# Substitutions in a minibinder against a DUF4259 protein

The surface covered by the binder belonged to a DUF4259 domain-containing protein from Sphingomonadales. It comprised the N-terminal loop, two helical segments and neighbouring loops, with aromatic and aliphatic side chains set among many acidic ones. All structures and binding effects described here were computed, not measured.

Target sequence: MGAWGSKFDENDDAADWLDEFESSPNWLSVDAALDLGEDYVEAPEASIVLAACEVVAAGLGNASPQLSETVVAWAKANSTDAAQRKSAAKHAAERVRDDSELQELWSEAEEFSEWQRHVDETISRL

Starting binder, 85 residues: MREIRRAIFRLWLSIGRRLRDRIGMSSPEIREFYRRRRDPFRPERRAIRRAGGSVDEPEAIERLLRFIEEAFYRYLDSAERRDSQ

A model of the two together, with the target as the first chain:
Amino acid sequence: MGAWGSKFDENDDAADWLDEFESSPNWLSVDAALDLGEDYVEAPEASIVLAACEVVAAGLGNASPQLSETVVAWAKANSTDAAQRKSAAKHAAERVRDDSELQELWSEAEEFSEWQRHVDETISRL
Amino acid sequence: MREIRRAIFRLWLSIGRRLRDRIGMSSPEIREFYRRRRDPFRPERRAIRRAGGSVDEPEAIERLLRFIEEAFYRYLDSAERRDSQ
């Protein structure tokens, strides 16, 4: 698990998930990412939650400029499906922000406030 | 175990920022850099896992982090030579 910045796509877990998603876009993959269990959310899963939330936000018309144009176009073409995932995406992102291994790891980094702002900004577009 | 995860995260983040900001590597290139480096460090990662109960020894943790860092700087020098050609 490696990161080079605090934005949603600046880590290998999210980047790998987004590459796979772009090759075969589908809502099942988004649903699987957002379906957090009762157990402790580990950092790879948390990173993927934030990436999946960005797909949902793109379908709502609020895409991040960092998201691939191909993924944005697909999500917007499926906006009704994205709207159905709005509440789940918001709750999963809040879980990652507040209670996850990813939050714990970032809490020890100088970029913690920057990471928090990025997550809050993602949530604001859901 | 938590201390080791945090130390590794901070080290990789520091390395990744340098690759991005100083070298100008793209995200795919950084991902590949991490993938290649994880494989060469497998014996050391195994040693940490086997010494899970002895992770409390700061010297062992520090030796592993130095080993990872030294391997990173060797790769960085190699990458800069390729980029300058």

Each step was built on, and compared with, the best design up to that point, termed the reference. All substitutions were in the binder.

## Helix 1 and the target's N-terminus

Step 1 introduced I8Y in helix 1. The starting design had no reliable pose, so no contacts could be assigned to its Ile8. Predicted binding improved, and the variant became the reference. The new Tyr8 packed against the target's Met1, suggesting that the broad ring gave the N-terminus a surface to settle on.

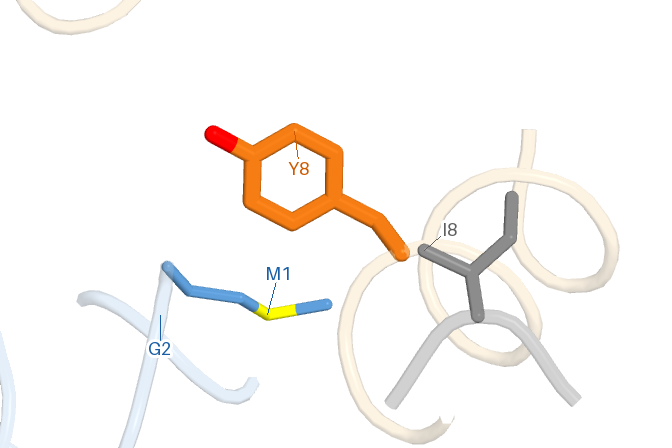
I8Y beside target Met1 and Gly2, with the old side chain gray, the new one orange and target residues blue. Each close-up shows one of several predicted models, with close polar atoms joined by dashes; the text goes by what most predictions agree on, which may be fewer bonds.

Step 2 combined M1S+R10F+R38K+S54R. The binder's Arg10 had grazed the target's Glu108, its Arg38 had formed a salt bridge with Asp16, and its Met1 and Ser54 had made no lasting contact. The combination was predicted to help binding greatly, and all four substitutions were carried forward. Phe10 lay against the target's Leu105 and Glu108, whereas the other three new residues had no stable partner, and binder Arg5 left target Met1. Nonpolar packing by the phenyl ring was a plausible source of the gain, although it was not tested separately.

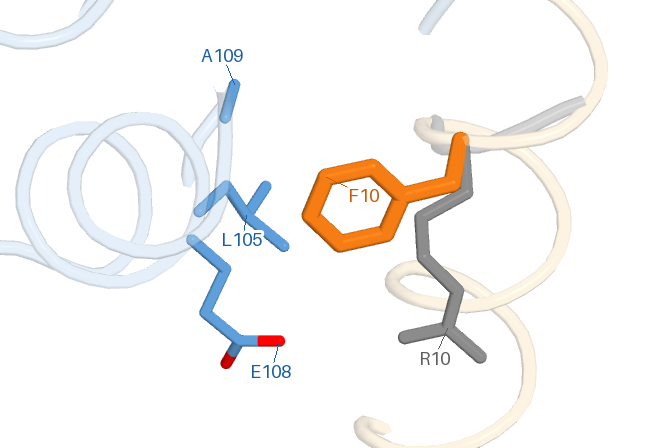
R10F with target Leu105, Glu108 and Ala109.

## Around the target's Trp4 and beyond

Step 3 made D21E+S27G. The binder's Asp21 had no persistent contact, while Ser27, in helix 2, hydrogen-bonded to and packed against the target's Trp4. The variant emerged as a weaker predicted binder and was set aside. Glu21 found no partner and Gly27 only brushed Trp4, but this step could not assign the loss to either.

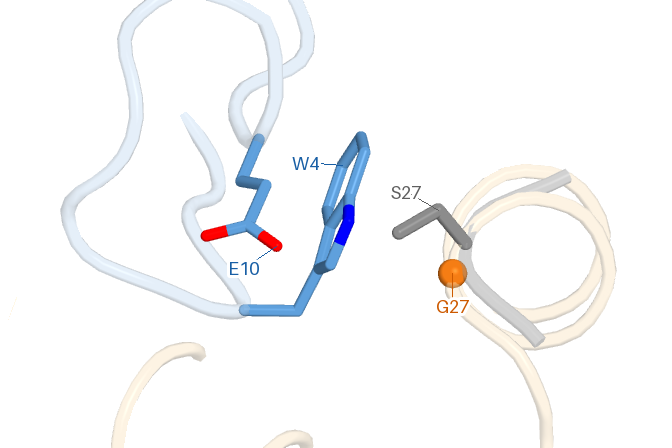
S27G with target Trp4 and Glu10.

Step 4, W12Y+S27Y, replaced the binder's Trp12, which rested on the target's Gly2, along with the same serine. Modelled binding worsened sharply, and no dependable pose remained. A tyrosine at position 27 may have crowded the target's Trp4, though W12Y could also have contributed.

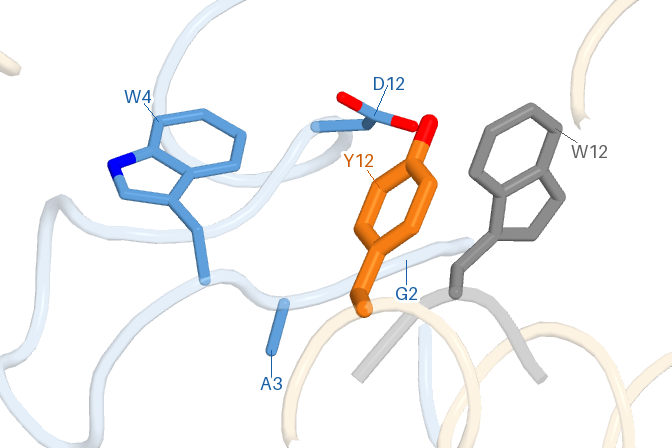
W12Y with target Gly2, Ala3, Trp4 and Asp12.

Step 5 tested R31G. This helix 2 arginine packed on the target's Trp4 and Ala15 and formed salt bridges with Asp16 and Asp19. With glycine in its place, predicted binding weakened greatly. Gly31 scarcely reached Trp4, binder Ser27 stopped packing on it, and new helix 1 contacts with the target's Ala3, Pro44 and Ala109 did not compensate. Arginine probably suited this site because its aliphatic stem could cover the indole while its charged tip reached the aspartates.

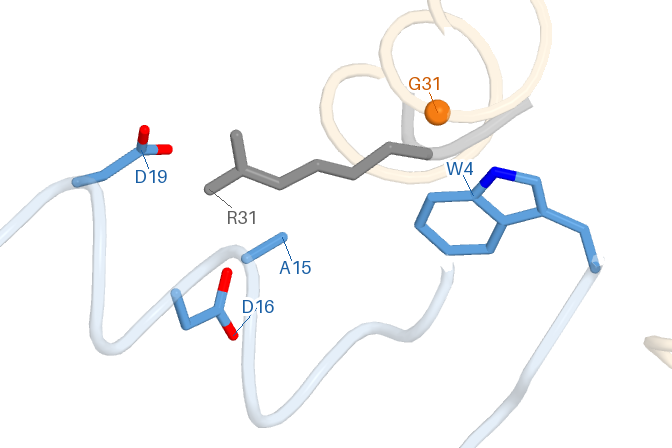
R31G with target Trp4, Ala15, Asp16 and Asp19.

Step 6 introduced E80G in helix 4, where the glutamate had no stable contact with the target. Computed binding remained comparable, and the reference was retained. The glycine made no contact either, consistent with a position outside the interface.

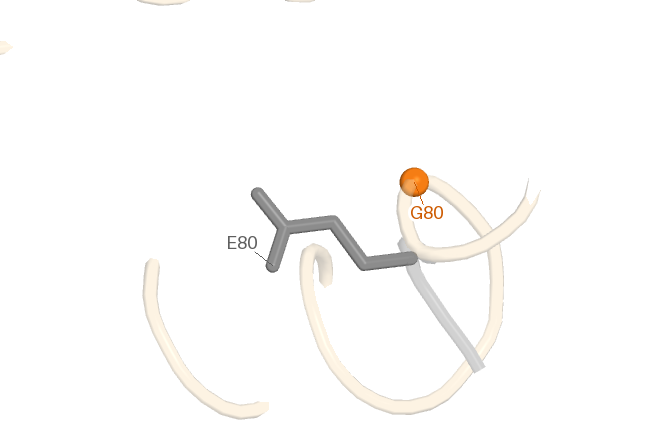
E80G, with the old binder laid onto the new pose and no target residue close enough to draw.

Step 7 examined S27G alone, removing the side chain that had hydrogen-bonded to the target's Trp4. It left predicted binding essentially unchanged and was not adopted. Gly27 touched Trp4 only lightly, while the binder's Phe10 gained packing on target Ala109, and its Leu13 on Ala3. The serine therefore appeared dispensable, and the loss in step 3 seemed to involve D21E, for reasons the contacts did not reveal.

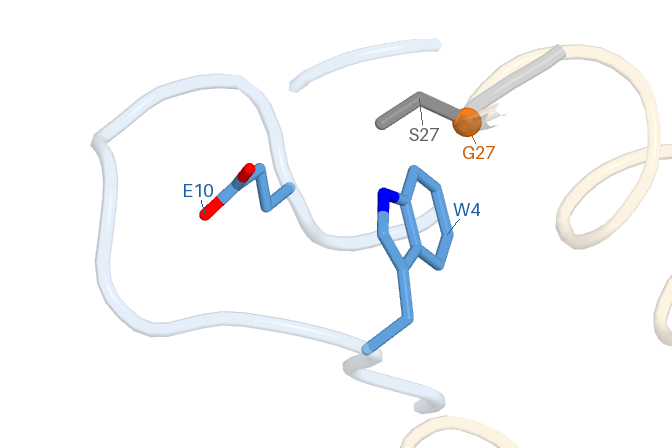
S27G as a single substitution, with target Trp4 and Glu10.

Step 8 paired L13V+S27H. The binder's Leu13 packed on both Trp4 and Trp106 of the target, and Ser27 also met Trp4. The result was a much weaker predicted binder with no well-defined pose. Valine may have been too short to span the two tryptophans, or histidine too bulky for position 27.

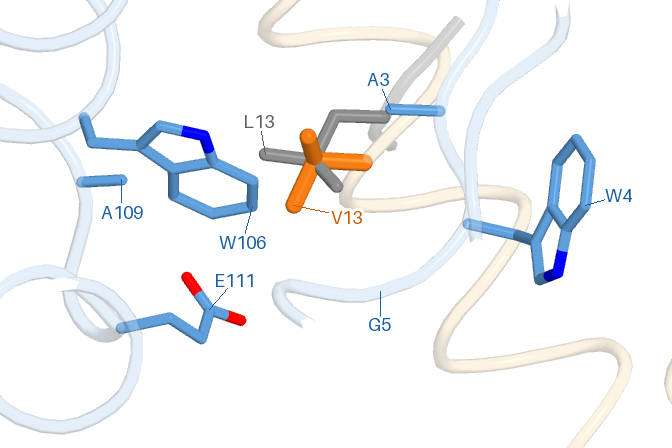
L13V with target Ala3, Trp4, Gly5, Trp106, Ala109 and Glu111.

Step 9 made F9L+G16K+R17K+Y34E. The binder's Phe9 packed on target Leu105 and Trp106, Gly16 skimmed Trp4, and Arg17 paired with Glu110 and Glu111. Its Tyr34 covered target residues Gly2 to Trp4 and hydrogen-bonded to the Ala3 backbone. Computed binding worsened severely, and the pose became indeterminate. Removing two aromatic rings and adding a carboxylate near an acidic surface could each have been costly, but the effects were inseparable.

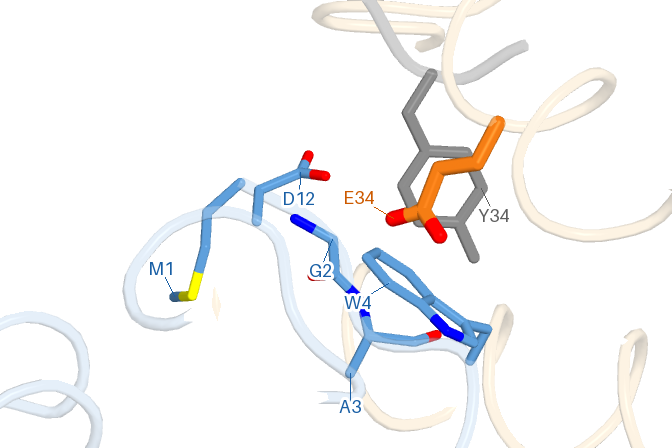
Y34E with target Met1, Gly2, Ala3, Trp4 and Asp12.

## Helix 1 against the target's Leu105 and Trp106

Step 10 tested L13W, enlarging the leucine that lay against the target's Trp4 and Trp106. Predicted binding weakened, and the leucine was kept. Trp13 retained both partners and added the target's Ala3, Gly5 and Glu111, while binder Arg6 packed on Glu108. The wider contact did not explain the loss, although the indole may have fitted the space less comfortably.

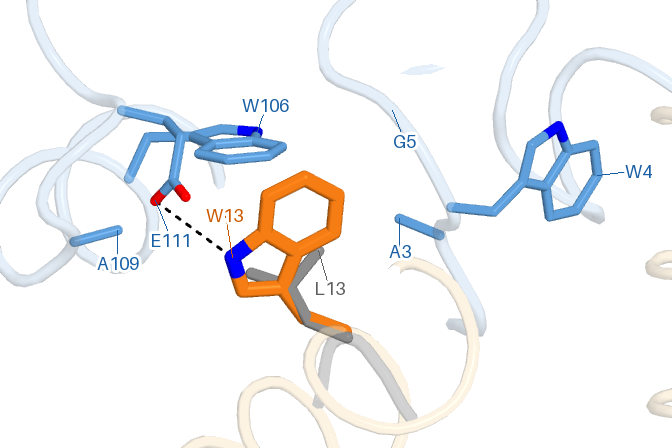
L13W with target Ala3, Trp4, Gly5, Trp106, Ala109 and Glu111.

Step 11 combined R5M+F9L. The binder's Arg5 formed salt bridges with the target's Glu42 and Glu101, one helical turn from where Phe9 met Leu105 and Trp106. Modelled binding deteriorated markedly, and no pose could be assigned with confidence. Leucine may have filled the aromatic site poorly, or methionine may have been ill suited to the glutamates.

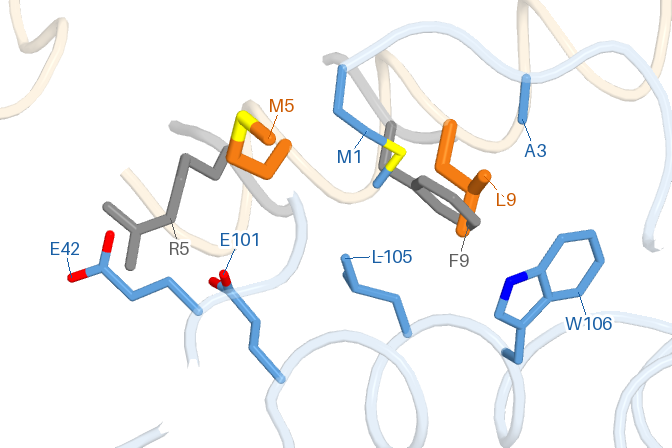
R5M+F9L with target Met1, Ala3, Glu42, Glu101, Leu105 and Trp106.

Step 12, R5L+F9Y, altered the same salt-bridging arginine and packed phenylalanine. This pair was predicted to hurt binding badly, again leaving no reliable pose. Burying a hydroxyl against the target's Leu105 and Trp106 could have been unfavorable, but the accompanying R5L prevented a verdict on tyrosine.

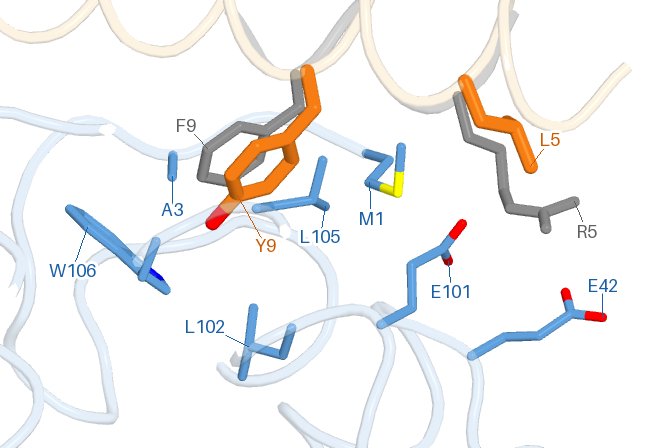
R5L+F9Y with target Met1, Ala3, Glu42, Glu101, Leu102, Leu105 and Trp106.

## Helices 1 and 2 and the acidic rim

Step 13 introduced F10Y+S27N+I30E+R31H. The binder's Phe10 lay on target Leu105 and Glu108. Its Ser27, Ile30 and Arg31 all packed on Trp4, with the arginine also reaching Ala15, Asp16 and Asp19. The variant was a far weaker predicted binder, and its pose shifted. Tyr10 packed on Leu105 and hydrogen-bonded to its backbone, but none of the new helix 2 residues held a contact, and binder Leu13 also left Trp4. Dismantling the enclosure around that tryptophan was the likeliest cause.

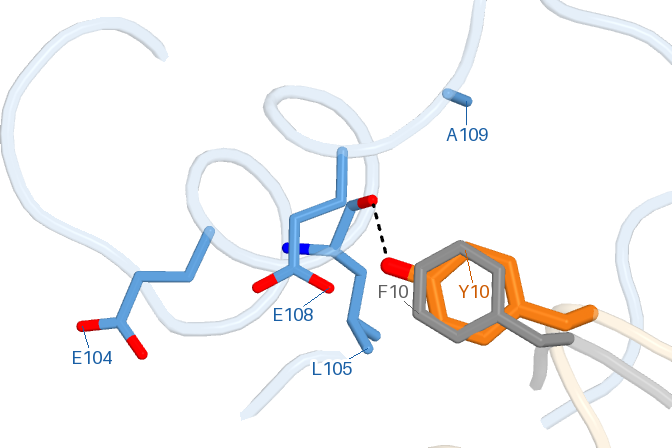
F10Y with target Glu104, Leu105, Glu108 and Ala109.

Step 14 made W12R+S27G+R31G+I48V. The binder's Trp12 had rested on target Gly2, Ser27 on Trp4, and Arg31 on Trp4, Ala15 and the two aspartates, while Ile48 had no regular partner. Computed binding worsened, though not severely. Arg12 kept the Gly2 contact and formed a salt bridge with target Asp12, and the Gly27 backbone hydrogen-bonded to Trp4. Gly31 hardly met Trp4, Val48 remained unengaged, and binder Tyr34 lost Gly2 and Ala3. The new polar contacts may have partly offset the missing arginine.

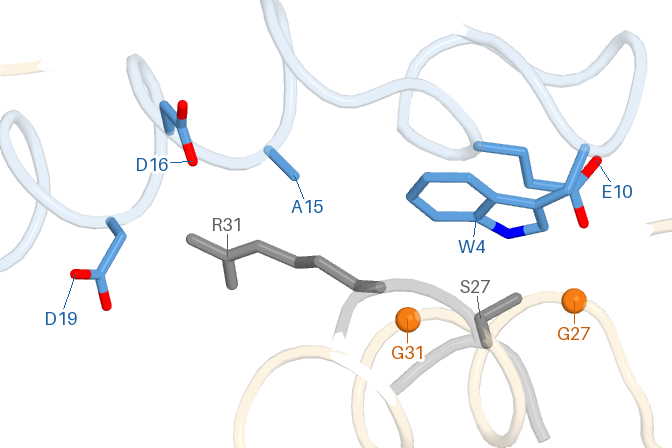
S27G+R31G with target Trp4, Glu10, Ala15, Asp16 and Asp19.

Step 15 tested R5E, reversing the charge that paired with the target's Glu42 and Glu101. Predicted binding held steady, and the reference was unchanged. Glu5 made no sustained contact, implying that these salt bridges contributed little net benefit, perhaps because they were exposed to water.

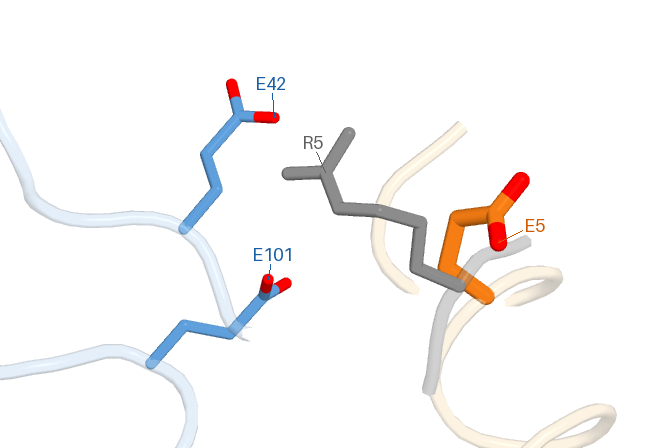
R5E with target Glu42 and Glu101.

Step 16 paired S27V+R31A, replacing two residues on the target's Trp4, including the arginine that bridged to Asp16 and Asp19. Modelled binding deteriorated greatly. Ala31 still packed on Trp4, Val27 met target Glu10 instead, and binder Phe10 moved from Leu105 toward Ala109. As in step 5, the result suggested that a small residue could not replace the arginine's reach and charge, although the valine may have shared in the loss.

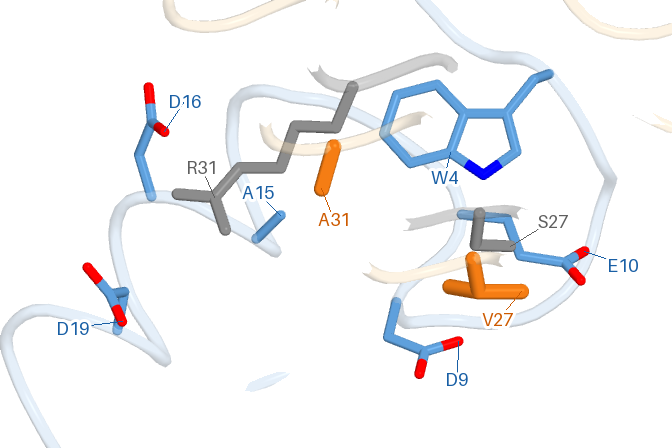
S27V+R31A with target Trp4, Asp9, Glu10, Ala15, Asp16 and Asp19.

Step 17 made P43A+D77E in helices 3 and 4, where neither original residue engaged the target. The pair had no appreciable effect on predicted binding and was not kept. Both replacements likewise lacked stable contacts, which probably explained the tolerance.

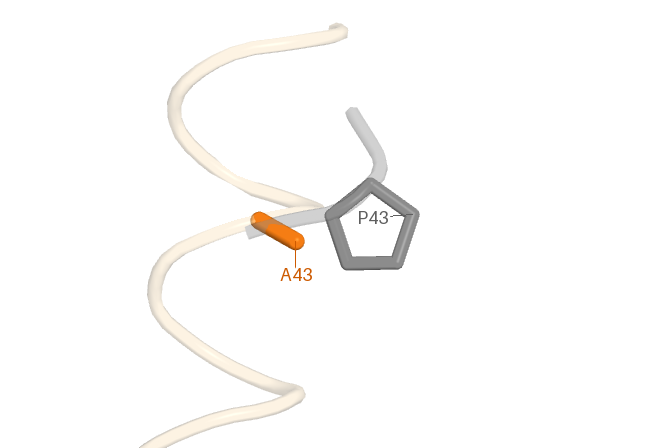
P43A, with no target residue near enough to draw.

Step 18 isolated R5L, again removing the salt bridges to the target's Glu42 and Glu101. The variant was a much weaker predicted binder. Leu5 packed on target Glu101 and Leu105, while binder Phe10 lost Leu105 and gained Ala109. Since glutamate had been tolerated here, loss of positive charge was an insufficient explanation. A hydrophobic side chain may instead have shielded Glu101 from water or disturbed the seating of helix 1.

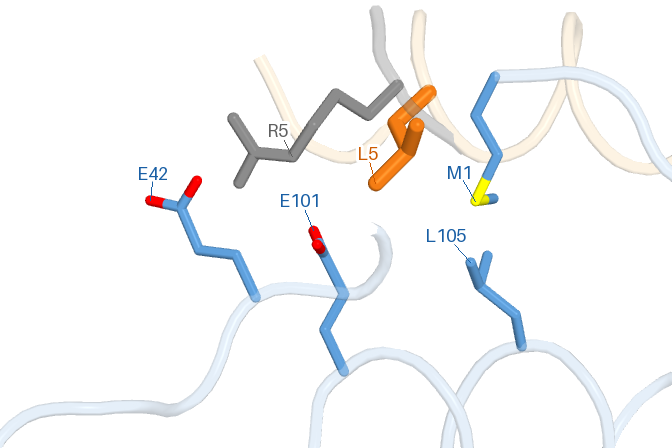
R5L with target Met1, Glu42, Glu101 and Leu105.

Step 19 combined W12M+S27G, replacing the tryptophan on the target's Gly2 and the serine on its Trp4. Computed binding improved, and the variant became the reference. Met12 kept the Gly2 contact, and the Gly27 backbone hydrogen-bonded to Trp4. Binder Tyr8 gained packing on Gly2 and a hydrogen bond to target Asp12, and Phe10 reached Ala109. Binder Arg31 lost its bridge to Asp16, and Tyr34 lost Gly2 and its hydrogen bond to Ala3. Because S27G alone had been neutral, the slimmer methionine may have let the loop settle better, by itself or together with the glycine.

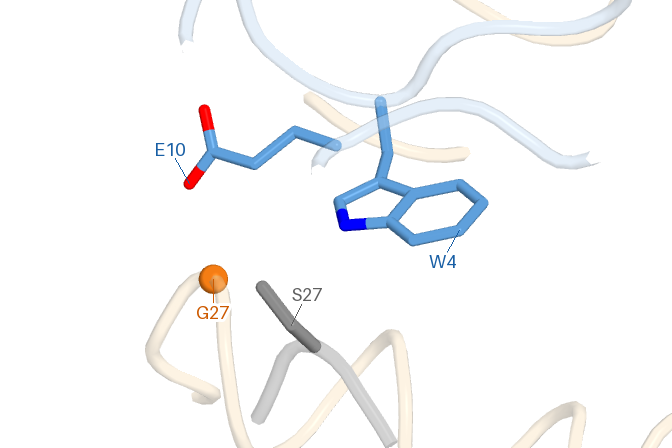
S27G from the W12M+S27G variant, with target Trp4 and Glu10.

## Requirements of the target surface

The best design came from step 19 and carried M1S+I8Y+R10F+W12M+S27G+R38K+S54R. It had a confidently modelled interface and far better predicted binding than the start.

Final binder: SREIRRAYFFLMLSIGRRLRDRIGMSGPEIREFYRRRKDPFRPERRAIRRAGGRVDEPEAIERLLRFIEEAFYRYLDSAERRDSQ

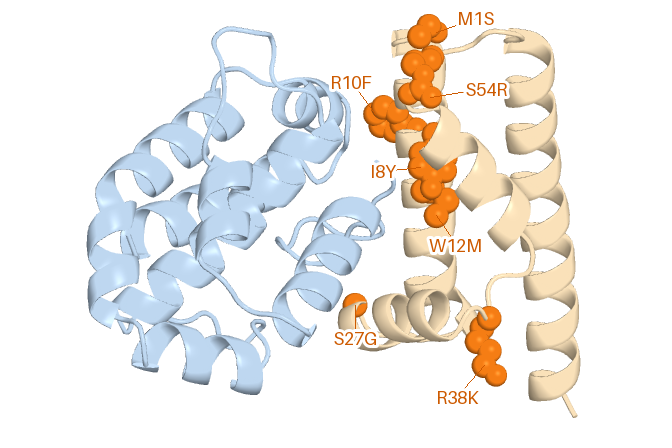
The whole final complex, with the target pale blue, the binder pale orange and side chains that differ from the start shown as orange spheres.

The predictions favored a nonpolar face on binder helix 1, with Tyr8 and Met12 over the target's N-terminus, Phe9 against Leu105 and Trp106, and Phe10 beside Glu108 and Ala109. The target's Trp4 was enclosed by the binder's medium-sized Leu13 and by Ile30, Arg31 and Tyr34, with a small residue at position 27. Support for Tyr8, Leu13 and Arg31 came from single substitutions, whereas the rest relied mainly on combinations and modelled contacts.

Around this core, binder arginines met target carboxylates: Arg31 with Asp9 and Asp19, Arg49 with Asp12, Asp13 and Asp16, and Arg2, Arg5, Arg6, Arg17 and Arg35 elsewhere along the rim. Not every charge mattered equally, as position 5 accepted either sign. The predictions argued against leucine at position 5, tryptophan at position 13 and shortening Arg31. Less conclusively, they also disfavored replacing Phe9 or placing anything larger than serine at position 27.